The nanobody in this series covers a mixed surface on its target, a nucleotidyltransferase domain protein from Bacillota. Helical segments and their connecting loop form one side of the patch, and strands form the other, with nonpolar side chains lying among charged ones. Everything said here about structures and binding comes from computational prediction, and none of it is measured.

Target sequence: MKNTELDYSELIDYLQVEKIIRYGTLSTQTSDLDLVIISDDFESMFVHKRLSVTKKYLKGNRKLDLICLTNDEYRKLKRNPNSFSVNILIKGELLYERRI

Starting binder: EVQLVESGGGLVQPGGSLRLSCAASGRISSINFMAWYRQAPGKGRELVAGIATEGGTAYADSVKGRFTISRDNAKNTLYLQMNSLRPEDTAVYYCAAGDEDYEFDHITGYLAPKYWGQGTLVTVSS

Computed backbone of the complex, before any changes:
């Protein structure tokens, strides 16, 4: 069922990932894969660290464009969407959600 | 509760235009975004366009450049201007709205807005 272009199994083993959301097109194999990764483990990390850690544990055949947020940062986006974030929130496709 | 009522659907030839409207009423102060979805026969419901209350917009790639979403806040009315219509745009079009508590549908993986209209049929046929 899930798209096999992206392997996030190592990431969810390494971090407590709440959600992975794709918000870009699925129709081409050469376009960037635009992802939002939500984890409270990011609270202790600056943005560059969030990106480097996350990129290390994601495997795929497309270039990754990552946005890494805590749950609180994600909730704030949902509460006050802007023109950048509306594509993430409205067009997004949930690829992974932690069970419970 | 929020009530949404669509209008403006109809039969149109390829290359033609239609404008859909969605009147919103009820507890509308809690709404963070509104959107248009469509469902073609035998297919799942898909996002067409969305607009955040503060003005940001998003479009499905298949309609970008042809469709324009807008909102009249004074009238609490959402619009979809559809230009350069194609036979593949044939569908029932639904108005939808949500607040900050919306979540993704675990079966489809897509956003599940809280409020939905009844739909209005758009048929694009020569």
């Amino acid at each position: 069922m899930k798209n096999t272009e992206l392997d996030y199994s190592e990431l969810i083993d390494y971090l407590q990932v709440e959600k992975i959301i794709r918000y870009g097109t699925l129709s081409t194999q050469t376009s960037d894969l635009d992802l939002v990764i939500i984890s409270d483990d990011f609270e202790s990390m600056f943005v560059h660290k969030r990106l480097s850690v996350t990129k290390k544990y994601l495997k795929g055949n497309r270039k990754l464009d990552l946005i890494c947020l805590t749950n609180d940062e994600y909730r704030k986006l949902k509460r006050n969407p802007n023109s950048f974030s509306v594509n993430i929130l409205i067009k997004g496709e949930l690829l992974y959600e932690r069970r419970i | 509760e929020v009530q949404l009522v669509e209008s403006g659907g109809g039969l149109v030839q390829p290359g033609g235009s239609l404008r859909l409207s969605c009147a919103a009423s009820g507890r509308i102060s809690s709404i963070n975004f509104m959107a248009w979805y469509r469902q073609a026969p035998g297919k799942g419901r898909e996002l067409v366009a969305g607009i955040a209350t503060e003005g940001g917009t998003a479009y499905a790639d298949s309609v970008k450049g042809r469709f324009t979403i807008s909102r009249d806040n004074a009238k609490n009315t959402l619009y979809l201007q559809m230009n350069s219509l194609r036979p593949e745009d044939t569908a029932v079009y639904y108005c939808a709205a949500g607040d900050e508590d919306y979540e993704f549908d675990h079966i489809t993986g897509y956003l599940a807005p809280k409020y939905w209209g009844q739909g209005t049929l758009v048929t694009v046929s020569s």

Numbering runs sequentially along each chain and follows no antibody scheme. At the outset, the binder's CDR1 and CDR2 meet the target between K78 and K91, while CDR3 reaches from the helical side to strand residues K19, I21 and L94. Each mutant is made from, and compared with, the best design so far, called the parent sequence.

## Mutant 1: E100W

What happens to predicted binding with E100W is that it goes up. In CDR3, E100 rests against target R79 and forms a salt bridge with it. The tryptophan instead lies against target K78, L89 and I90, and covering that nonpolar surface probably outweighs the lost charge pair.

Elsewhere, the backbone of binder T57 gains hydrogen bonds to target S83 and N87, while binder N32 loses its bond to target K78 and binder E103 its salt bridge to target K19. This mutant becomes the parent sequence.

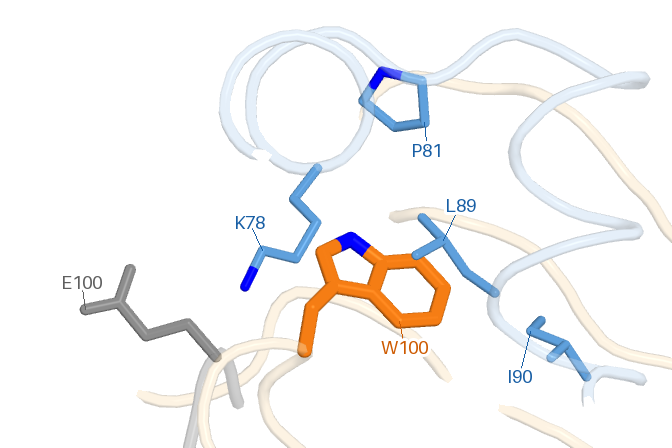
E100W near target K78, P81, L89 and I90, with the old binder laid onto the new pose, the old side chain gray, the new one orange and target residues blue. The close-ups each come from a single predicted structure, whose polar contacts are dashed; the text goes by what most predictions agree on, which may be fewer bonds.

## Mutant 2: W100R/Y110T

What W100R/Y110T does to predicted binding is weaken it greatly. In the parent's CDR3, W100 covers target K78, L89 and I90, and Y110 lies on target G92 and E93. The mutant cannot be placed reliably on the target. Losing two aromatic contacts is a plausible cause, but their shares cannot be separated.

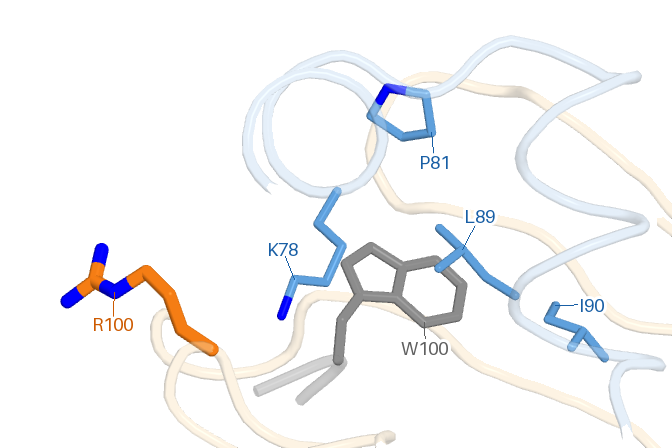
W100R laid onto the parent's pose, near target K78, P81, L89 and I90.

## Mutant 3: Y59H/D101G

Y59H/D101G leaves the nanobody a much weaker predicted binder. In the parent, Y59 of CDR2 hydrogen-bonds through its backbone to target K91, and D101 of CDR3 only grazes target K78. No dependable pose emerges for the mutant, and these modest contacts do not explain why. Either edit might disturb the shape of its loop.

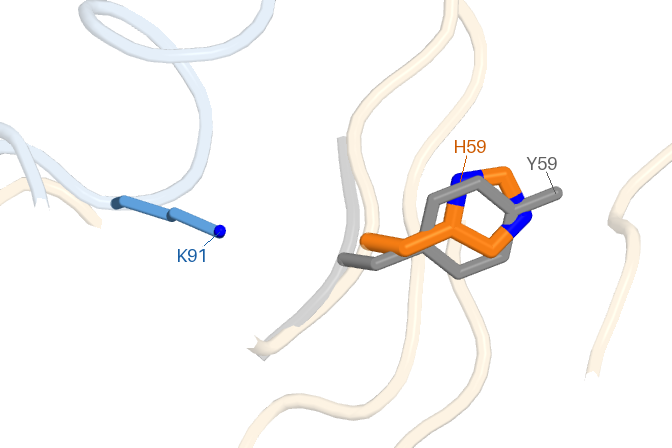
Y59H beside target K91.

## Mutant 4: G98F/Y102S

The binder with G98F/Y102S is predicted to be a far stronger hit than the parent sequence. Neither CDR3 position holds a steady target contact in the parent. Afterward F98 still has none, but the backbone of S102 hydrogen-bonds to target K78.

CDR1 also engages more fully: N32 bonds to the backbone of target K78 and touches target P81, and F33 reaches target L89. Binder T57 loses its hydrogen bonds, and binder W100 leaves target K78. The loops may be settling into a better fit, though neither edit can be credited alone. Both are carried forward.

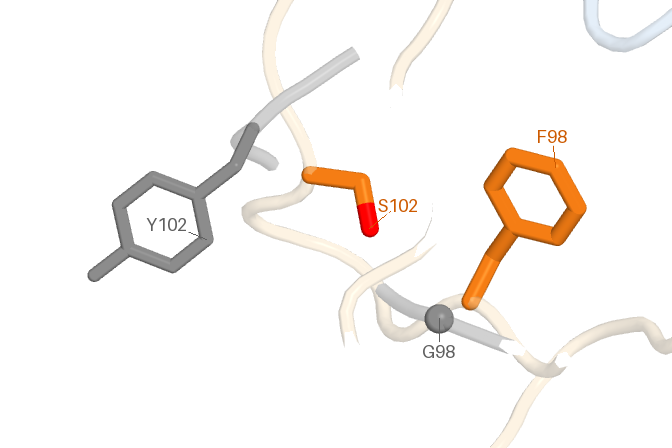
G98F and Y102S, with no target residue close enough to draw.

## Mutant 5: M34F

With M34F, predicted binding stays about where it is. Methionine and phenylalanine at this CDR1 position both just brush target I90, so the ring adds little direct contact. Framework residue D61 gains a hydrogen bond to target T25 and a salt bridge to target K91, without a clear benefit. The parent keeps M34.

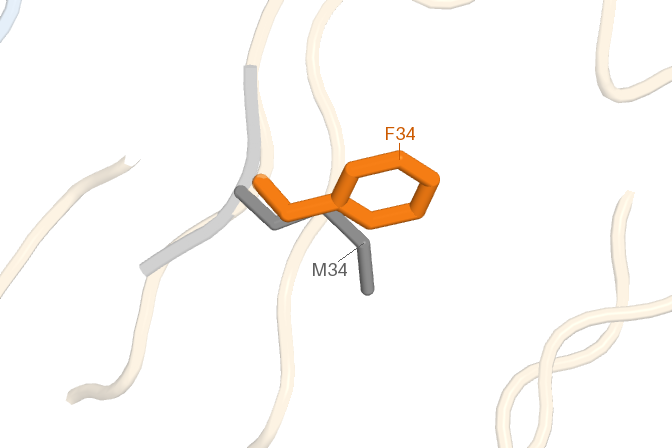
M34F, with no target residue near enough to show.

## Mutant 6: F104D

What F104D does to modelled binding is weaken it severely. F104 in CDR3 lies across target strand residues K19, I21 and L94, and the aspartate mutant has no trustworthy pose. A nearby lysine might seem to invite an acid, but lysine's long stem is hydrocarbon, like the isoleucine and leucine beside it. A short, charged side chain probably covers this surface poorly and is costly to strip of water.

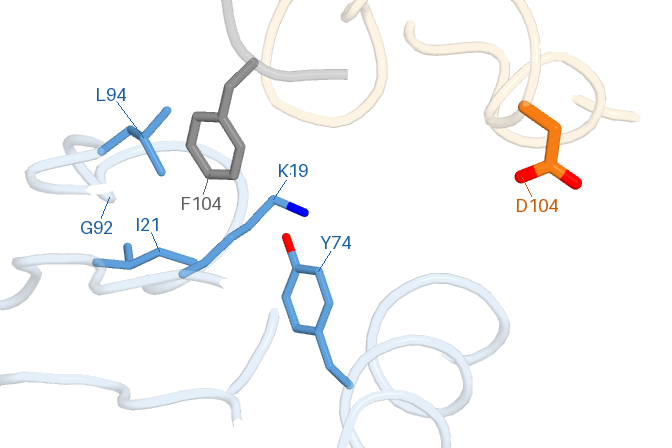
F104D laid onto the parent's pose, among target K19, I21, Y74, G92 and L94.

## Mutant 7: I51V

I51V leaves the nanobody about an equally good binder in the prediction. This CDR2 residue makes only glancing contact with target V86, before and after. Valine keeps the branched, nonpolar character and is just one carbon smaller, so little changes at the interface. The edit is not kept.

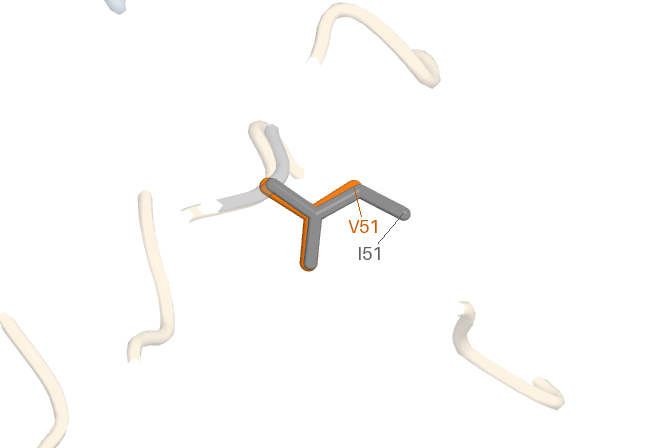
I51V, with no target residue within drawing distance.

## Mutant 8: F104Y

The binder with F104Y is a comparable predicted hit to the parent sequence. Tyrosine preserves the ring's contacts with target K19, I21 and L94 and adds a hydrogen bond to target Y74. That bond may only repay the hydroxyl for the bonds it gives up with water. The parent retains F104.

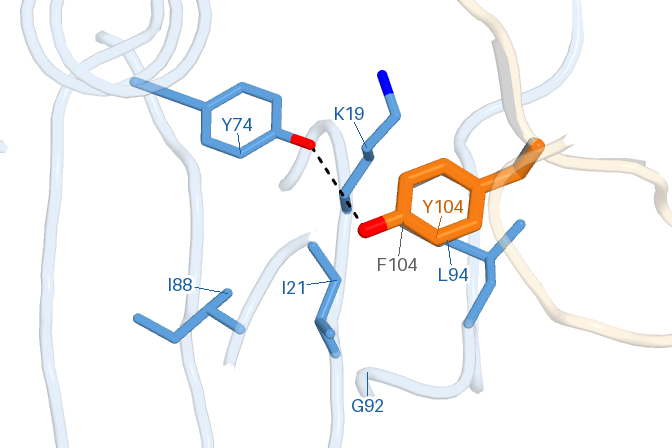
F104Y among target K19, I21, Y74 and L94.

## Mutant 9: F104N

What happens to computed binding with F104N is that it drops sharply. The ring that covers target K19, I21 and L94 is gone, and the binder's placement becomes uncertain. Asparagine is close to aspartate in size but neutral, so charge alone cannot account for F104D. The likelier problem in both is a small polar group where the target offers a broad nonpolar surface.

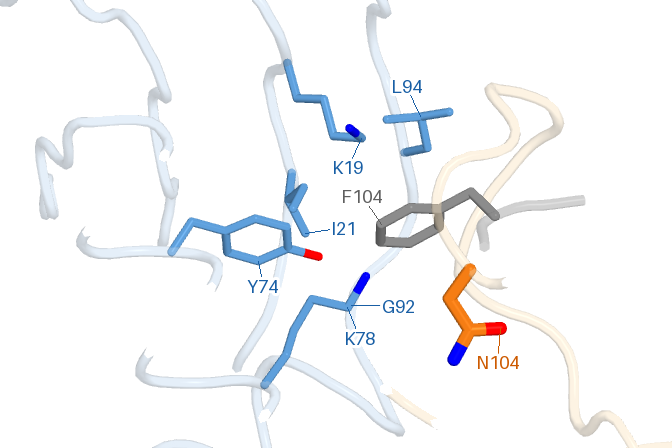
F104N laid onto the parent's pose, near target K19, I21, Y74 and L94.

## Mutant 10: F104L

What F104L does to predicted binding is weaken it. Leucine still meets target K19 and I21 but no longer reaches L94. Binder E103 gains a salt bridge with target K78 and moves clear of the like-charged target E97, yet this does not make up the difference. Nonpolar character seems to do part of the job, and the breadth of a ring the rest.

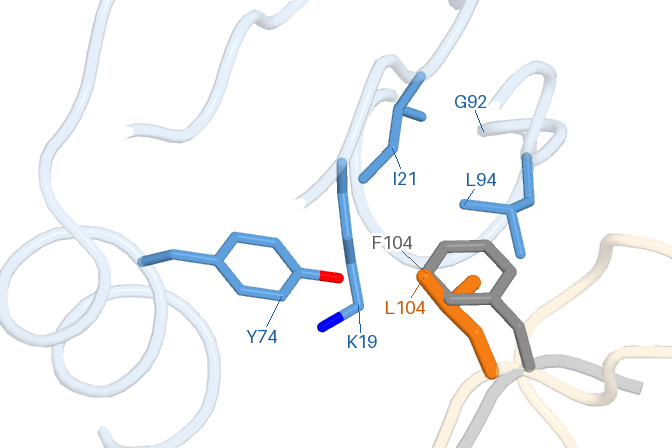
F104L beside target K19, I21, Y74 and L94.

## Mutant 11: G56A

G56A leaves the nanobody about as good a predicted binder as before. Glycine in CDR2 skims target N82, S83 and V86, whereas alanine settles against N82 and S83. A methyl group on these polar loop residues probably buries too little to matter. The parent keeps G56.

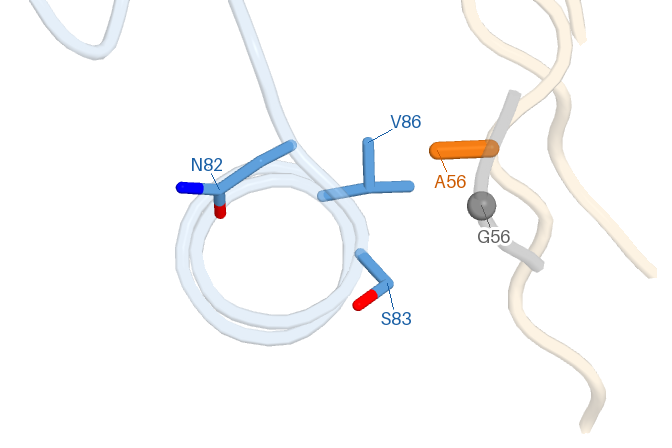
G56A beside target N82, S83 and V86.

## Mutant 12: G50E/Y110Q

The binder with G50E/Y110Q is computed to be a far weaker hit than the parent sequence. In the parent, G50 of CDR2 sits just within reach of target I90, and Y110 of CDR3 covers target G92 and E93. The mutant yields no reliable complex. Glutamate may force bulk and charge against the isoleucine, and glutamine may be a poor substitute for the ring; either or both could be responsible.

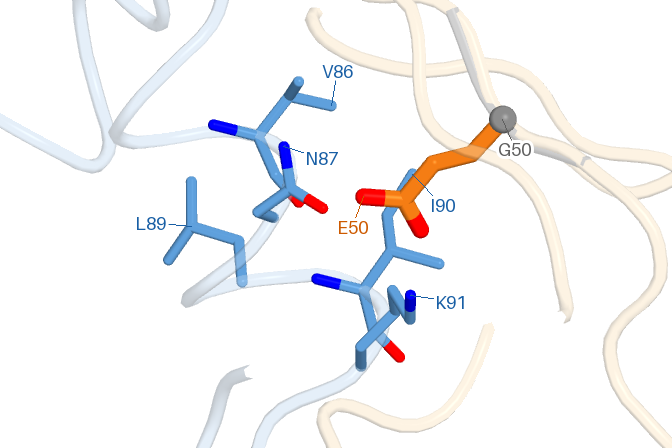
G50E laid onto the parent's pose, near target V86, N87, I90 and K91.

## Mutant 13: G109D

With G109D, predicted binding falls steeply. G109 in CDR3 forms a backbone-to-backbone hydrogen bond with target strand residue L94, and with aspartate there is no convincing pose. Even a backbone bond can depend on residue identity: glycine probably permits a close approach, or a backbone shape, that aspartate cannot match.

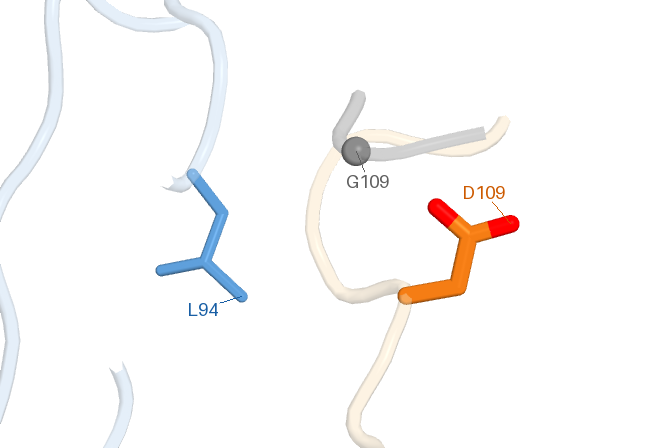
G109D laid onto the parent's pose, beside target L94.

## Mutant 14: F33M

What F33M does to predicted binding is strengthen it. F33 in CDR1 touches target L89 and I90. Methionine holds both and extends to target P81 and V86, while binder T57 regains its backbone hydrogen bond to target N87. A flexible nonpolar chain appears to follow this uneven surface better than a rigid ring does. This mutant becomes the parent sequence.

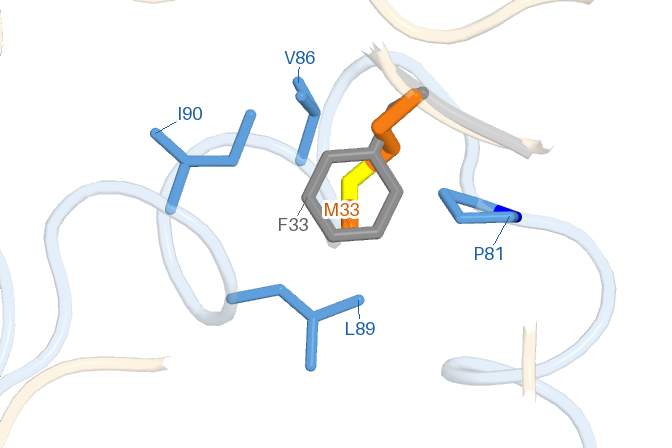
F33M among target P81, V86, L89 and I90.

## Mutant 15: T57A/L111N

T57A/L111N leaves the nanobody a weaker predicted binder. In CDR2, position 57 loses its backbone bond to target N87, and A52 comes away from target V86. In CDR3, position 111 trades nonpolar contact with target L89 for a hydrogen bond to that residue's backbone. The new bond apparently fails to cover the losses, though neither edit is tested alone.

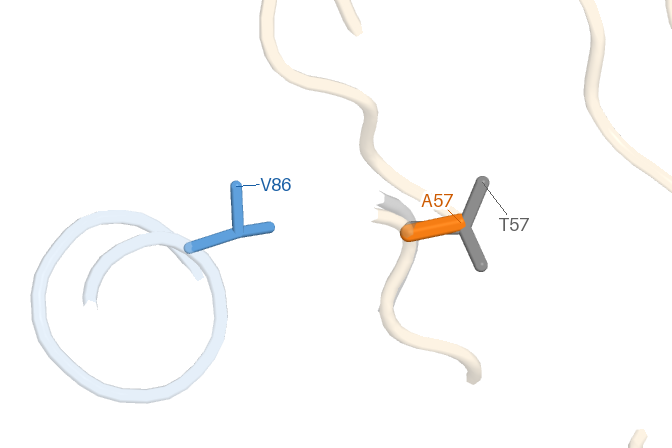
T57A beside target V86.

## Mutant 16: E54L/T57Q

The binder with E54L/T57Q is modelled as a comparable hit to the parent sequence. In CDR2, E54 hardly meets target N80 and P81, while leucine rests on N80. Glutamine at 57 preserves the backbone bond to target N87, so that bond does not require threonine. Neither edit is carried forward.

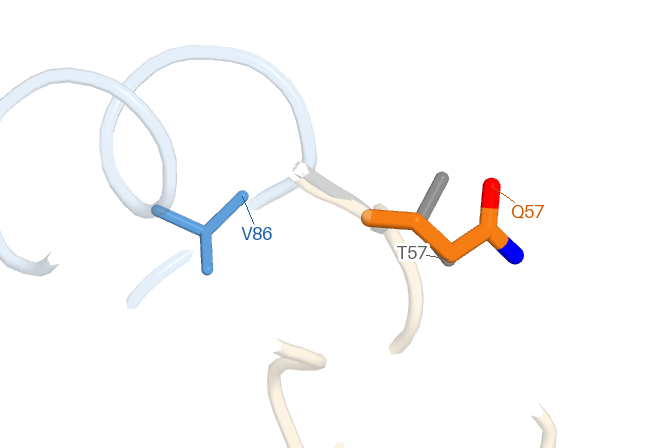
T57Q beside target V86.

## Mutant 17: F104R

What happens to predicted binding with F104R is that it goes down. Arginine keeps contact with target I21 and L94, loses K19, and hydrogen-bonds to the target backbone at I88, L89 and G92. Binder H106 also stops resting on target E97. The long stem probably replaces part of the ring's surface, but burying a positive charge near a lysine may cost more than the new bonds return.

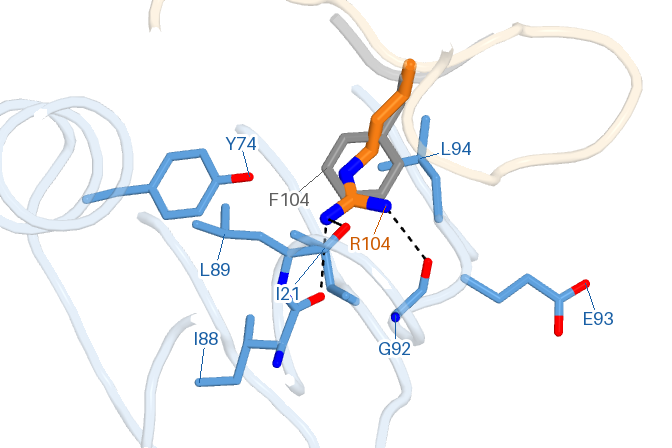
F104R among target I21, I88, L89, G92 and L94.

## Mutant 18: F104Y

What F104Y does to predicted binding, now in a parent carrying M33, is leave it essentially as is. The ring again spans target K19, I21 and L94, this time without a bond to Y74. The same outcome with and without that bond suggests that the ring is what counts. The edit is not kept.

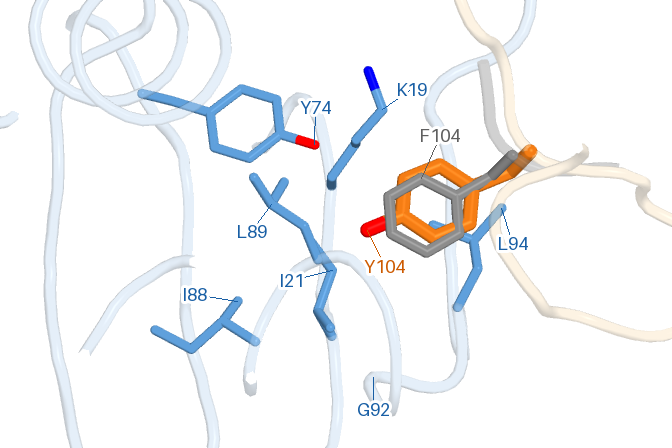
F104Y among target K19, I21, Y74, I88, L89, G92 and L94.

## What this target asks of a binder

The best design overall is mutant 14, which carries F33M/G98F/E100W/Y102S. It is predicted to bind far better than the starting design, and its interface is modelled with confidence.

Final binder: EVQLVESGGGLVQPGGSLRLSCAASGRISSINMMAWYRQAPGKGRELVAGIATEGGTAYADSVKGRFTISRDNAKNTLYLQMNSLRPEDTAVYYCAAFDWDSEFDHITGYLAPKYWGQGTLVTVSS

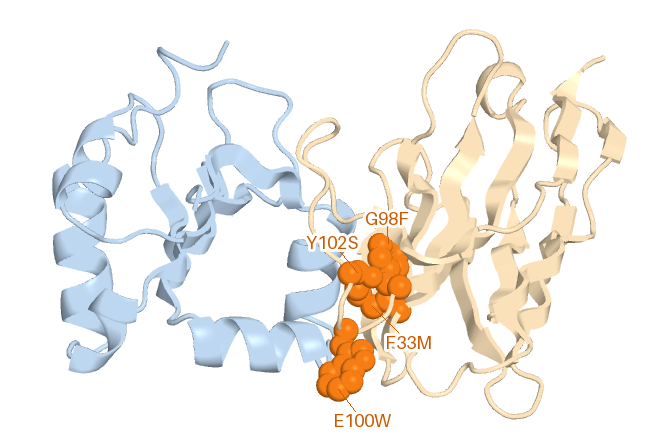
The whole final complex, with the target pale blue, the binder pale orange and the side chains of F33M/G98F/E100W/Y102S as orange spheres.

On the helical side, the predictions favor nonpolar cover for target P81, V86, L89 and I90. Methionine at binder position 33 reaches across this patch and is preferred to phenylalanine, with binder L47, A52 and L111 around it. They also favor tryptophan over glutamate at binder position 100, and F98 and S102 as a pair. In the final model, F98 touches target I90, W100 lies on target R79, and the backbone of S102 bonds to target K78.

On the strand side, the predictions favor an aromatic ring at binder position 104, either phenylalanine or tyrosine, over target K19, I21 and L94. Leucine and arginine fall short there, and aspartate and asparagine fall much further. Binder position 109 is best left as glycine, bonded to the backbone of target L94. Keeping binder G50, Y59, D101, Y110 and L111 is prudent, although the evidence for each comes only from paired edits.

Binder positions 34, 51, 54 and 56 tolerate the substitutions tried, with no clear predicted gain. The main things to avoid are small polar or charged side chains on the nonpolar patches, and giving up close nonpolar contact for extra hydrogen bonds.